Nanobody mutations against a bacterial HEAT repeat protein

A lone histidine sits among the leucines, threonines and acidic side chains of a mostly helical site on the target, a bacterial HEAT repeat domain-containing protein. Nothing here is measured in a lab: the structures are predicted and every effect is computed from them.

Target sequence: MATEKDRQIVQMLDALGAPNHSDPATRTESLLRTVGVWEVAHRLRPLLAERPAETTAFLEYLTEKHPAAADRIHILLTATKGEDKELLKREFGGD

Starting nanobody: EVQLVESGGGLVQAGGSLRLSCVASGISIRLHALAWYRQPPGNERDWVATIAPYRTVSADSVKGRFTVSRDNAKNTLYLQMNSLEPEDTATYYCWDFNKQIWGQGTLVTVSS

Co-folded model of the target and the binder:
Amino acid sequence: MATEKDRQIVQMLDALGAPNHSDPATRTESLLRTVGVWEVAHRLRPLLAERPAETTAFLEYLTEKHPAAADRIHILLTATKGEDKELLKREFGGD
Amino acid sequence: EVQLVESGGGLVQAGGSLRLSCVASGISIRLHALAWYRQPPGNERDWVATIAPYRTVSADSVKGRFTVSRDNAKNTLYLQMNSLEPEDTATYYCWDFNKQIWGQGTLVTVSS
């Protein structure tokens, strides 16, 4: 019963090192709780270039299921210069 | 076909204002993060501002002067630029983070 989007979400959870659980929603919540939004954004950055379709599906999934975390992750990922990245980490990284 | 098309650039005197638009086609931007970047002549592309579905943030260099916004019904991203300075001269690009695509850019020239 998995759609292509569902498969891409599971593939991203695996690539992000999300804890093992029977359902993706629990895996996602556990990942966000244990490592936080800054670390999720950090792990996602190389995947954006390497696996754009899976990364896109996962970010859309996050926006629907965890909108506050998704907004912070999106913001953390958009700056490319070190000084901007440090500012955003301080303001949106969740300490 | 997925496209982003910027418009609204032009020549403006220092202290003036411009509003840039970025119209998306072939995708819905509602759940996406989008950003404005700019590339001054002879320099690398610099981040200007980001809009996520529920939040915005701007670079310190433009805070208080530039405002990013979106209209989901028109599938359009905006950048309102006030109090323009010659240092704001650049080609401005919109970028859809989720699709990893750029527009072609719109040139803004600020004269003294």

Numbering runs sequentially along each chain, without an antibody numbering scheme. Each candidate mutates the parent sequence, meaning the best nanobody so far, and is compared with it.

1. Problem: The binder's Phe97, in CDR3, rests against the target's Leu48, Leu59, His74 and Leu77. What does F97K do? Solution: Computed binding goes down, and no reliable pose emerges. A charged lysine probably suits this leucine-rich patch less well than an aromatic ring.

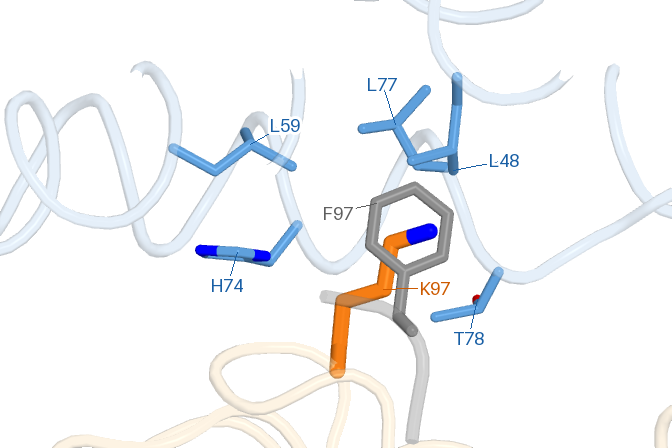
F97K near the target's Leu48, Leu59, His74 and Leu77, with the old side chain gray, the new one orange and target residues blue. These views use one predicted model apiece and draw its polar contacts as dashes; some don't hold up in repeat predictions, and the text doesn't count them.

2. Problem: In CDR2, Ala52 and Arg55 both touch the target's Asp71 and Ile75, and Arg55 makes a backbone hydrogen bond with Asp71. How do A52G and R55G fare together? Solution: The calculation strongly disfavors them and cannot place the binder confidently. Two glycines remove packing and may loosen the loop, though their effects cannot be separated.

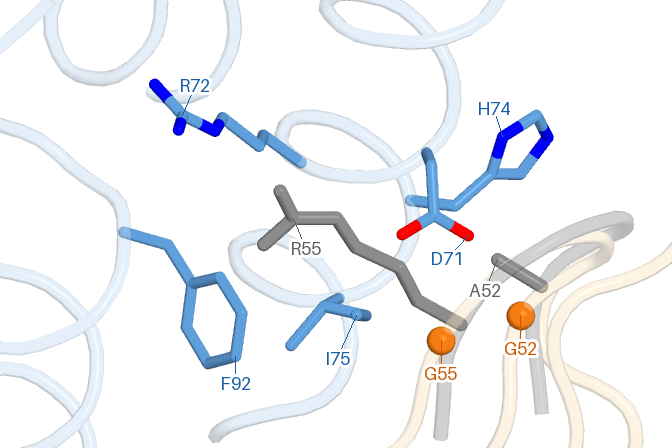
A52G and R55G near the target's Asp71, Ile75 and Phe92.

3. Problem: Gln100 in CDR3 lies against the target's Leu48. What follows from Q100K? Solution: This candidate is expected to be a much weaker binder, with no dependable pose. A charge beside leucine may be costly, but one contact hardly explains so large a drop.

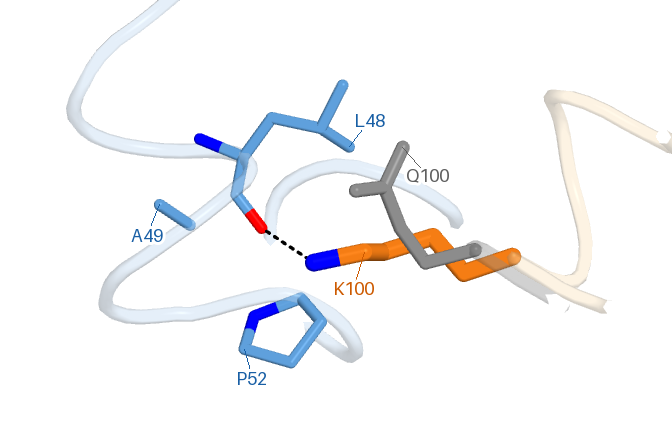
Q100K near the target's Leu48, Ala49 and Pro52.

4. Problem: Thr50 in CDR2 touches the target's Ile75 and hydrogen-bonds to its Thr78, while Phe97 covers the leucine patch. What about T50H with F97S? Solution: The pair is computed to be unfavorable, and the pose is uncertain. Histidine may crowd Thr78, or serine may leave the leucines uncovered.

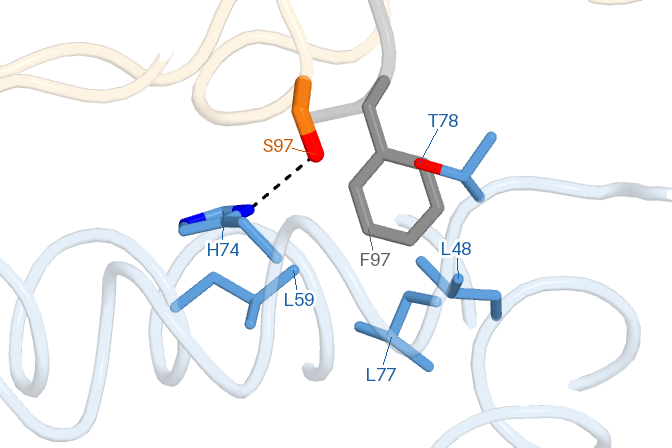
F97S near the target's Leu48, Leu59, His74 and Leu77.

5. Problem: Pro53 in CDR2 contacts the target's Thr63. How does P53D compare? Solution: Computed binding falls, with no trustworthy pose. The new carboxylate may be repelled by the target's nearby Asp71.

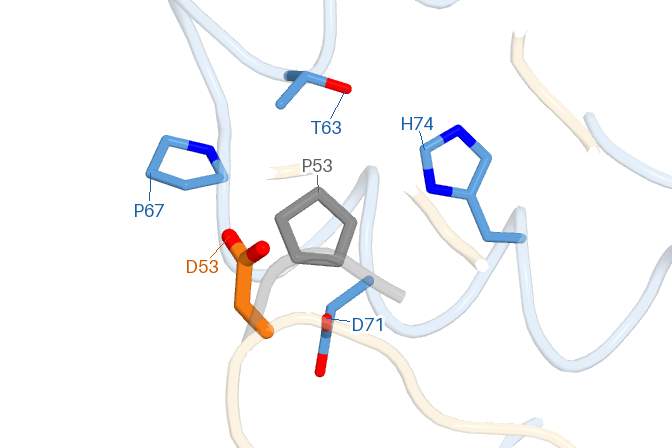
P53D near the target's Thr63, Pro67 and Asp71.

6. Problem: Arg55 lies along the target's Asp71 and Ile75. What does R55F do? Solution: Computed binding is about unchanged, so the parent sequence stays. The ring keeps both neighbors and reaches the target's Phe92, but the backbone hydrogen bond goes and other contacts shuffle. Arginine's charge seems dispensable here.

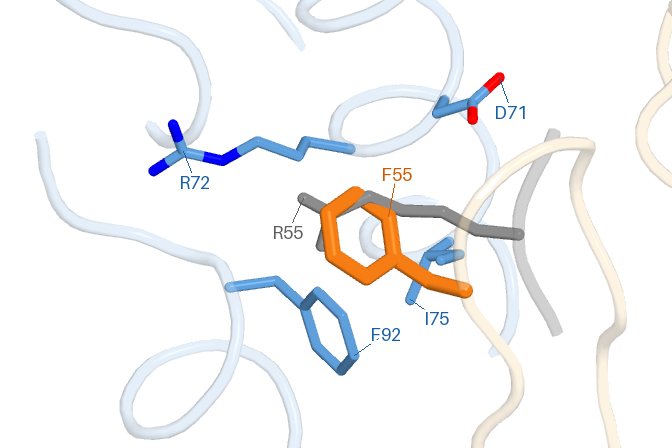
R55F near the target's Asp71, Ile75 and Phe92.

7. Problem: Ala33 in CDR1 touches the target's His74, and Arg55 still meets Asp71 and Ile75. How do A33V and R55I fare? Solution: The calculation favors the pair, and both are carried forward. Val33 stays on His74, Ile55 meets the target's Ile75 and Phe92, and the binder's Asp60 reaches the target's Leu87, although Leu31 and Tyr54 of the binder lose contacts. Branched nonpolar side chains plausibly fit more snugly, but neither mutation can be credited alone.

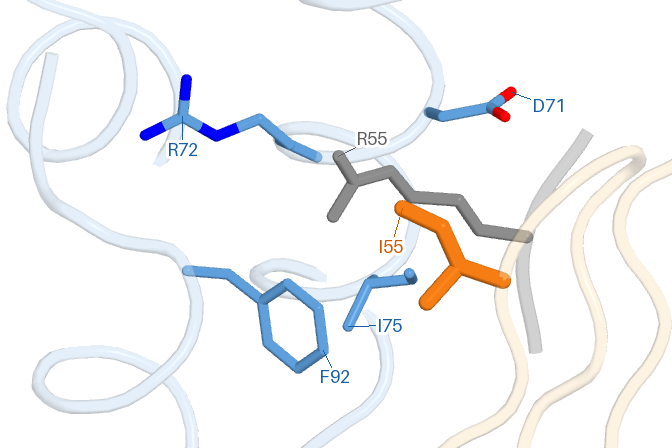
R55I near the target's Asp71, Ile75 and Phe92.

8. Problem: The binder's Thr56, in CDR2, has no consistent contact with the target. What comes of T56S? Solution: Computed binding goes up, and Ser56 joins the parent sequence. It only grazes the target's Phe92, so the contacts do not explain the gain.

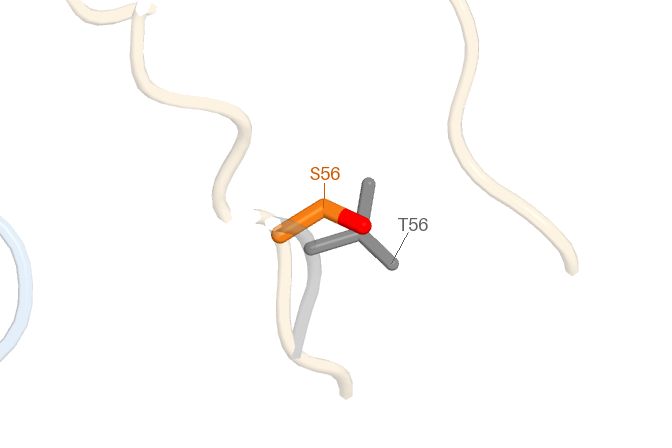
T56S, with no target residue close enough to be drawn.

9. Problem: Ala52 now touches the target's Asp71, which Pro53 only brushes. What do A52V and P53R do? Solution: The candidate is expected to be a stronger binder and becomes the parent sequence. Val52 contacts both Asp71 and Ile75, while Arg53 forms a salt bridge with Asp71. Fuller packing and charge pairing may both contribute.

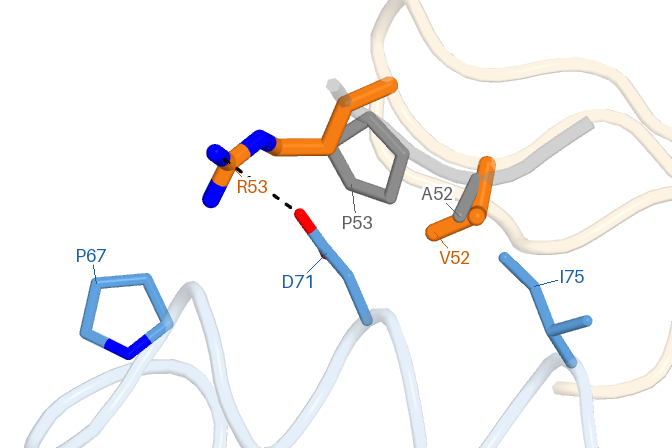
A52V and P53R near the target's Pro67, Asp71 and Ile75.

10. Problem: Val52 sits against the target's Asp71 and Ile75. How does V52S compare? Solution: Computed binding drops sharply. Serine hydrogen-bonds to Asp71 but leaves Ile75, and the binder's Arg53 loses its salt bridge. Valine's nonpolar bulk apparently supports the neighboring contacts in a way that a hydroxyl cannot.

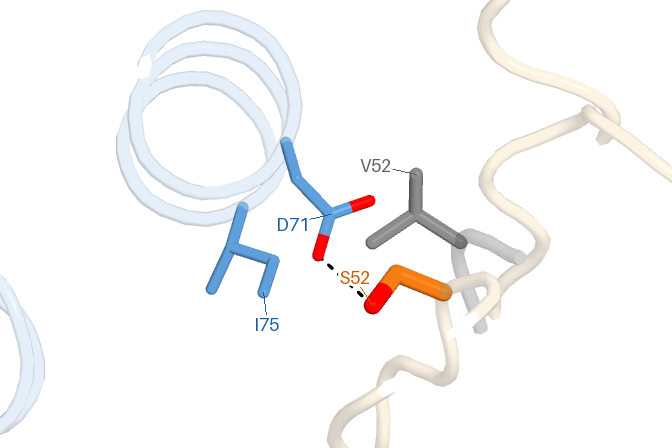
V52S near the target's Asp71 and Ile75.

11. Problem: Gln100 now rests on the target's Thr56. What does Q100W do? Solution: It is disfavored by the calculation, even though tryptophan touches the target's Leu48, Pro52 and Thr56 and the binder's framework gains contacts. The larger contact area offers no explanation for the loss.

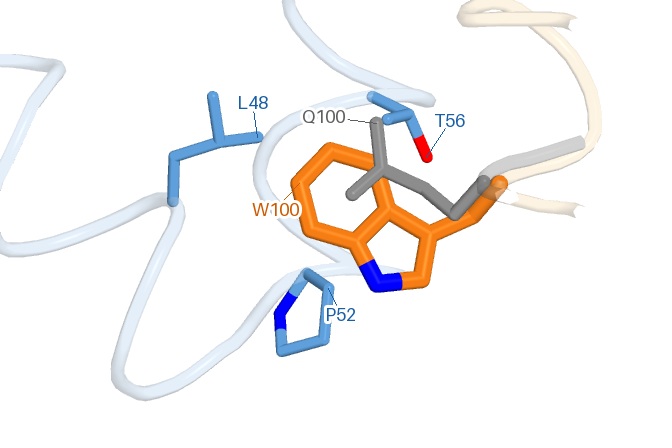
Q100W near the target's Leu48, Pro52 and Thr56.

12. Problem: Val33 touches the target's His74, and Val52 its Asp71 and Ile75. What follows from V33A with V52A? Solution: The pair is computed to be highly unfavorable. Ala33 keeps His74, but Ala52 misses Ile75, and the binder's Arg53 trades its salt bridge for a backbone hydrogen bond. This echoes V52S and suggests that bulk at 52 matters, though position 33 may share the cost.

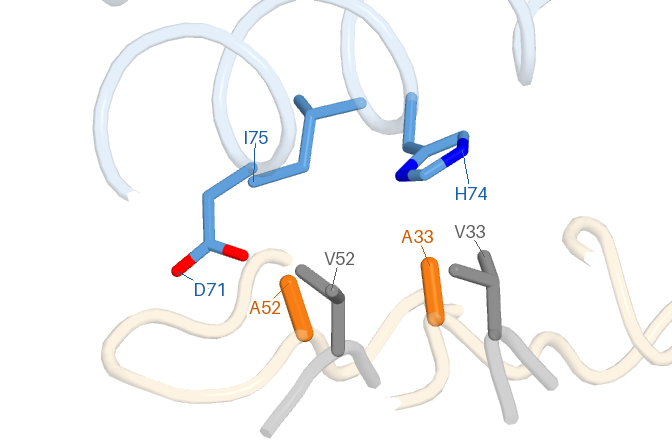
V33A and V52A near the target's Asp71, His74 and Ile75.

13. Problem: Val57 in CDR2 nestles among the target's Ile75, Leu88 and Phe92. How does V57Y fare? Solution: A weaker binder is expected. Tyrosine keeps Leu88 and Phe92, adds Leu87 and hydrogen-bonds to the target's Glu91, but it leaves Ile75, and the binder's Lys63 loses its salt bridge to Glu91. The ring may be too large for this niche.

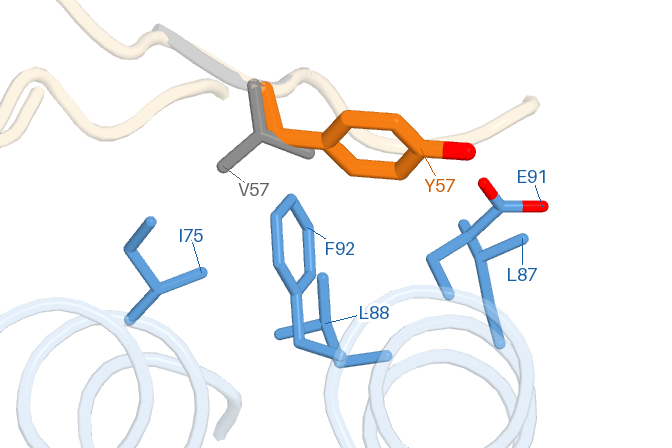
V57Y near the target's Ile75, Leu87, Leu88, Glu91 and Phe92.

14. Problem: From the same Val57, against the target's Ile75, Leu88 and Phe92, what does V57T do? Solution: Computed binding holds roughly level, and valine stays. Threonine retains Phe92 and hydrogen-bonds to the target's Glu91, perhaps offsetting the loss of Ile75 and Leu88. Its valine-like size may explain why it is tolerated.

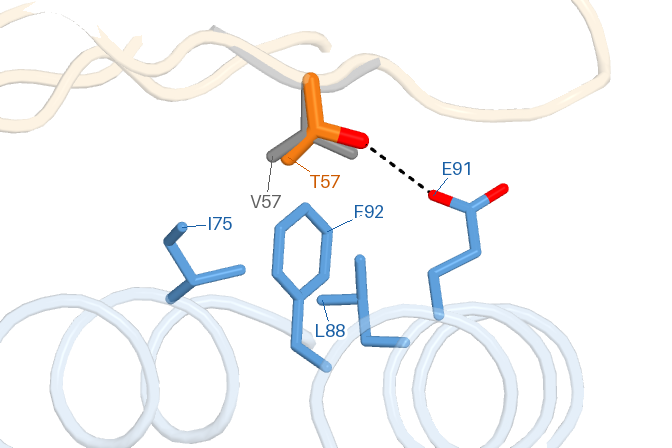
V57T near the target's Ile75, Leu88, Glu91 and Phe92.

15. Problem: Ile55 contacts the target's Asp71, Ile75 and Phe92, and Phe97 covers its His74 and three leucines. What about I55W with F97T? Solution: Computed binding goes far down, and the binder shifts position. Trp55 finds no lasting partner, while Thr97 keeps only His74. Uncovering the leucines is a likely cost, as with earlier replacements at 97, but tryptophan may also fit poorly.

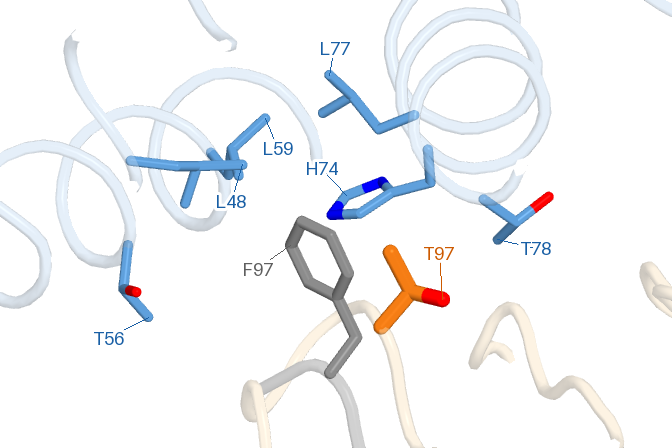
F97T near the target's Leu48, Leu59, His74 and Leu77.

16. Problem: Val33 meets the target's His74, and Ile55 its Asp71, Ile75 and Phe92. How do V33P and I55R compare? Solution: The calculation disfavors them. Pro33 keeps His74 and Arg55 keeps Ile75 and Phe92, but the salt bridge from the binder's Lys63 to the target's Glu91 disappears. Proline may distort CDR1, or arginine may pack less neatly.

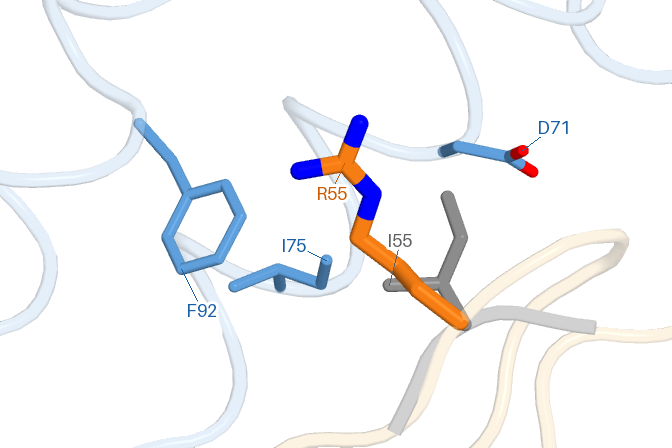
I55R near the target's Asp71, Ile75 and Phe92.

17. Problem: Thr50 hydrogen-bonds to the target's Thr78, and Gln100 touches the target's Thr56. What do T50R and Q100V do? Solution: Much weaker binding is predicted, with no credible pose. Arginine may be too long for the space beside Thr78, although other replacements at 100 are costly on their own.

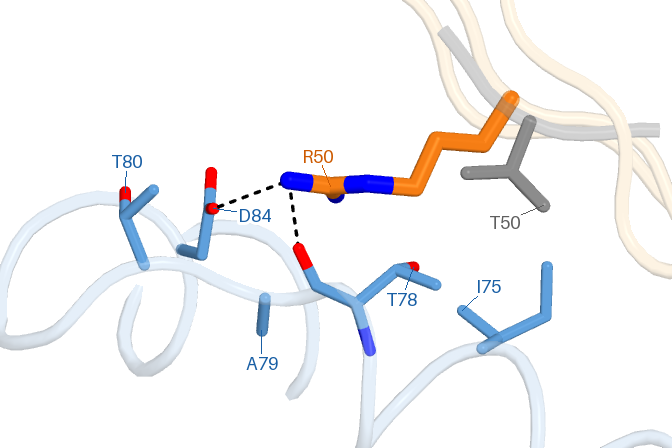
T50R near the target's Ile75, Thr78 and Asp84.

18. Problem: Arg53 forms a salt bridge with the target's Asp71, while Asn98 in CDR3 skims the target's Thr56 and Glu60. How do R53F and N98R fare? Solution: They are computed to be very unfavorable, and the pose is unresolved. Phenylalanine cannot pair with Asp71's charge, a plausible cost, but N98R's share is unknown.

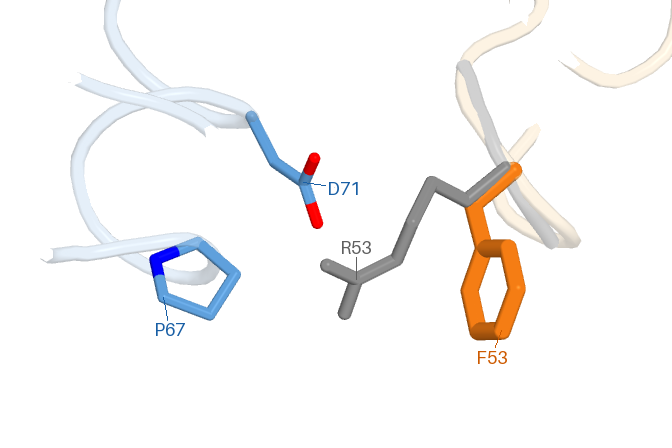
R53F laid onto the parent sequence's pose, near the target's Pro67 and Asp71.

The best design is candidate 9, which carries A33V, A52V, P53R, R55I and T56S. It is expected to be a much stronger binder than the starting nanobody, and its interface is predicted with confidence.

Final sequence: EVQLVESGGGLVQAGGSLRLSCVASGISIRLHVLAWYRQPPGNERDWVATIVRYISVSADSVKGRFTVSRDNAKNTLYLQMNSLEPEDTATYYCWDFNKQIWGQGTLVTVSS

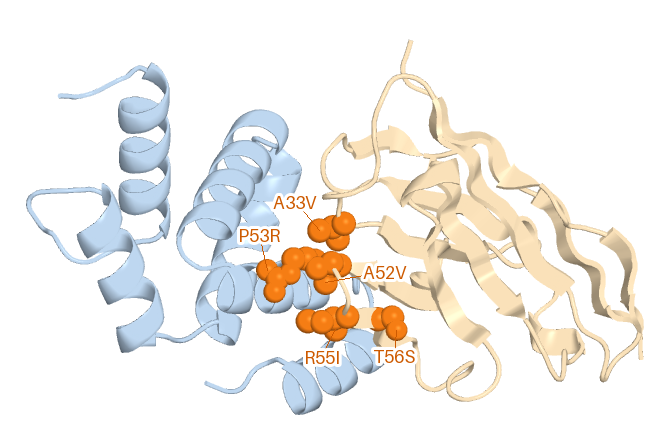
The final complex, with the target pale blue, the binder pale orange and side chains that differ from the start as orange spheres.

Against this target, the predictions favor two well-filled nonpolar patches. The binder's Phe97 covers the target's Leu48, Leu59, His74 and Leu77, with Val33 also on His74. The binder's Val52, Ile55 and Val57 surround the target's Ile75 and extend toward Leu88 and Phe92. Compact branched side chains suit this second patch, with threonine tolerated at 57.

Polar partners complete the modelled interface. The binder's Arg53, Asp46 and Lys63 pair with the target's Asp71, Lys81 and Glu91, respectively, while its Thr50 and Tyr37 hydrogen-bond to the target's Thr78. The calculation also prefers serine at binder position 56 and glutamine at 100, for unclear reasons.

The predictions argue against a small or polar residue at 52, an acid at 53, tyrosine at 57, lysine or tryptophan at 100, and giving up the ring at 97. Bulky residues at 50 are also suspect, though they appear only alongside other mutations.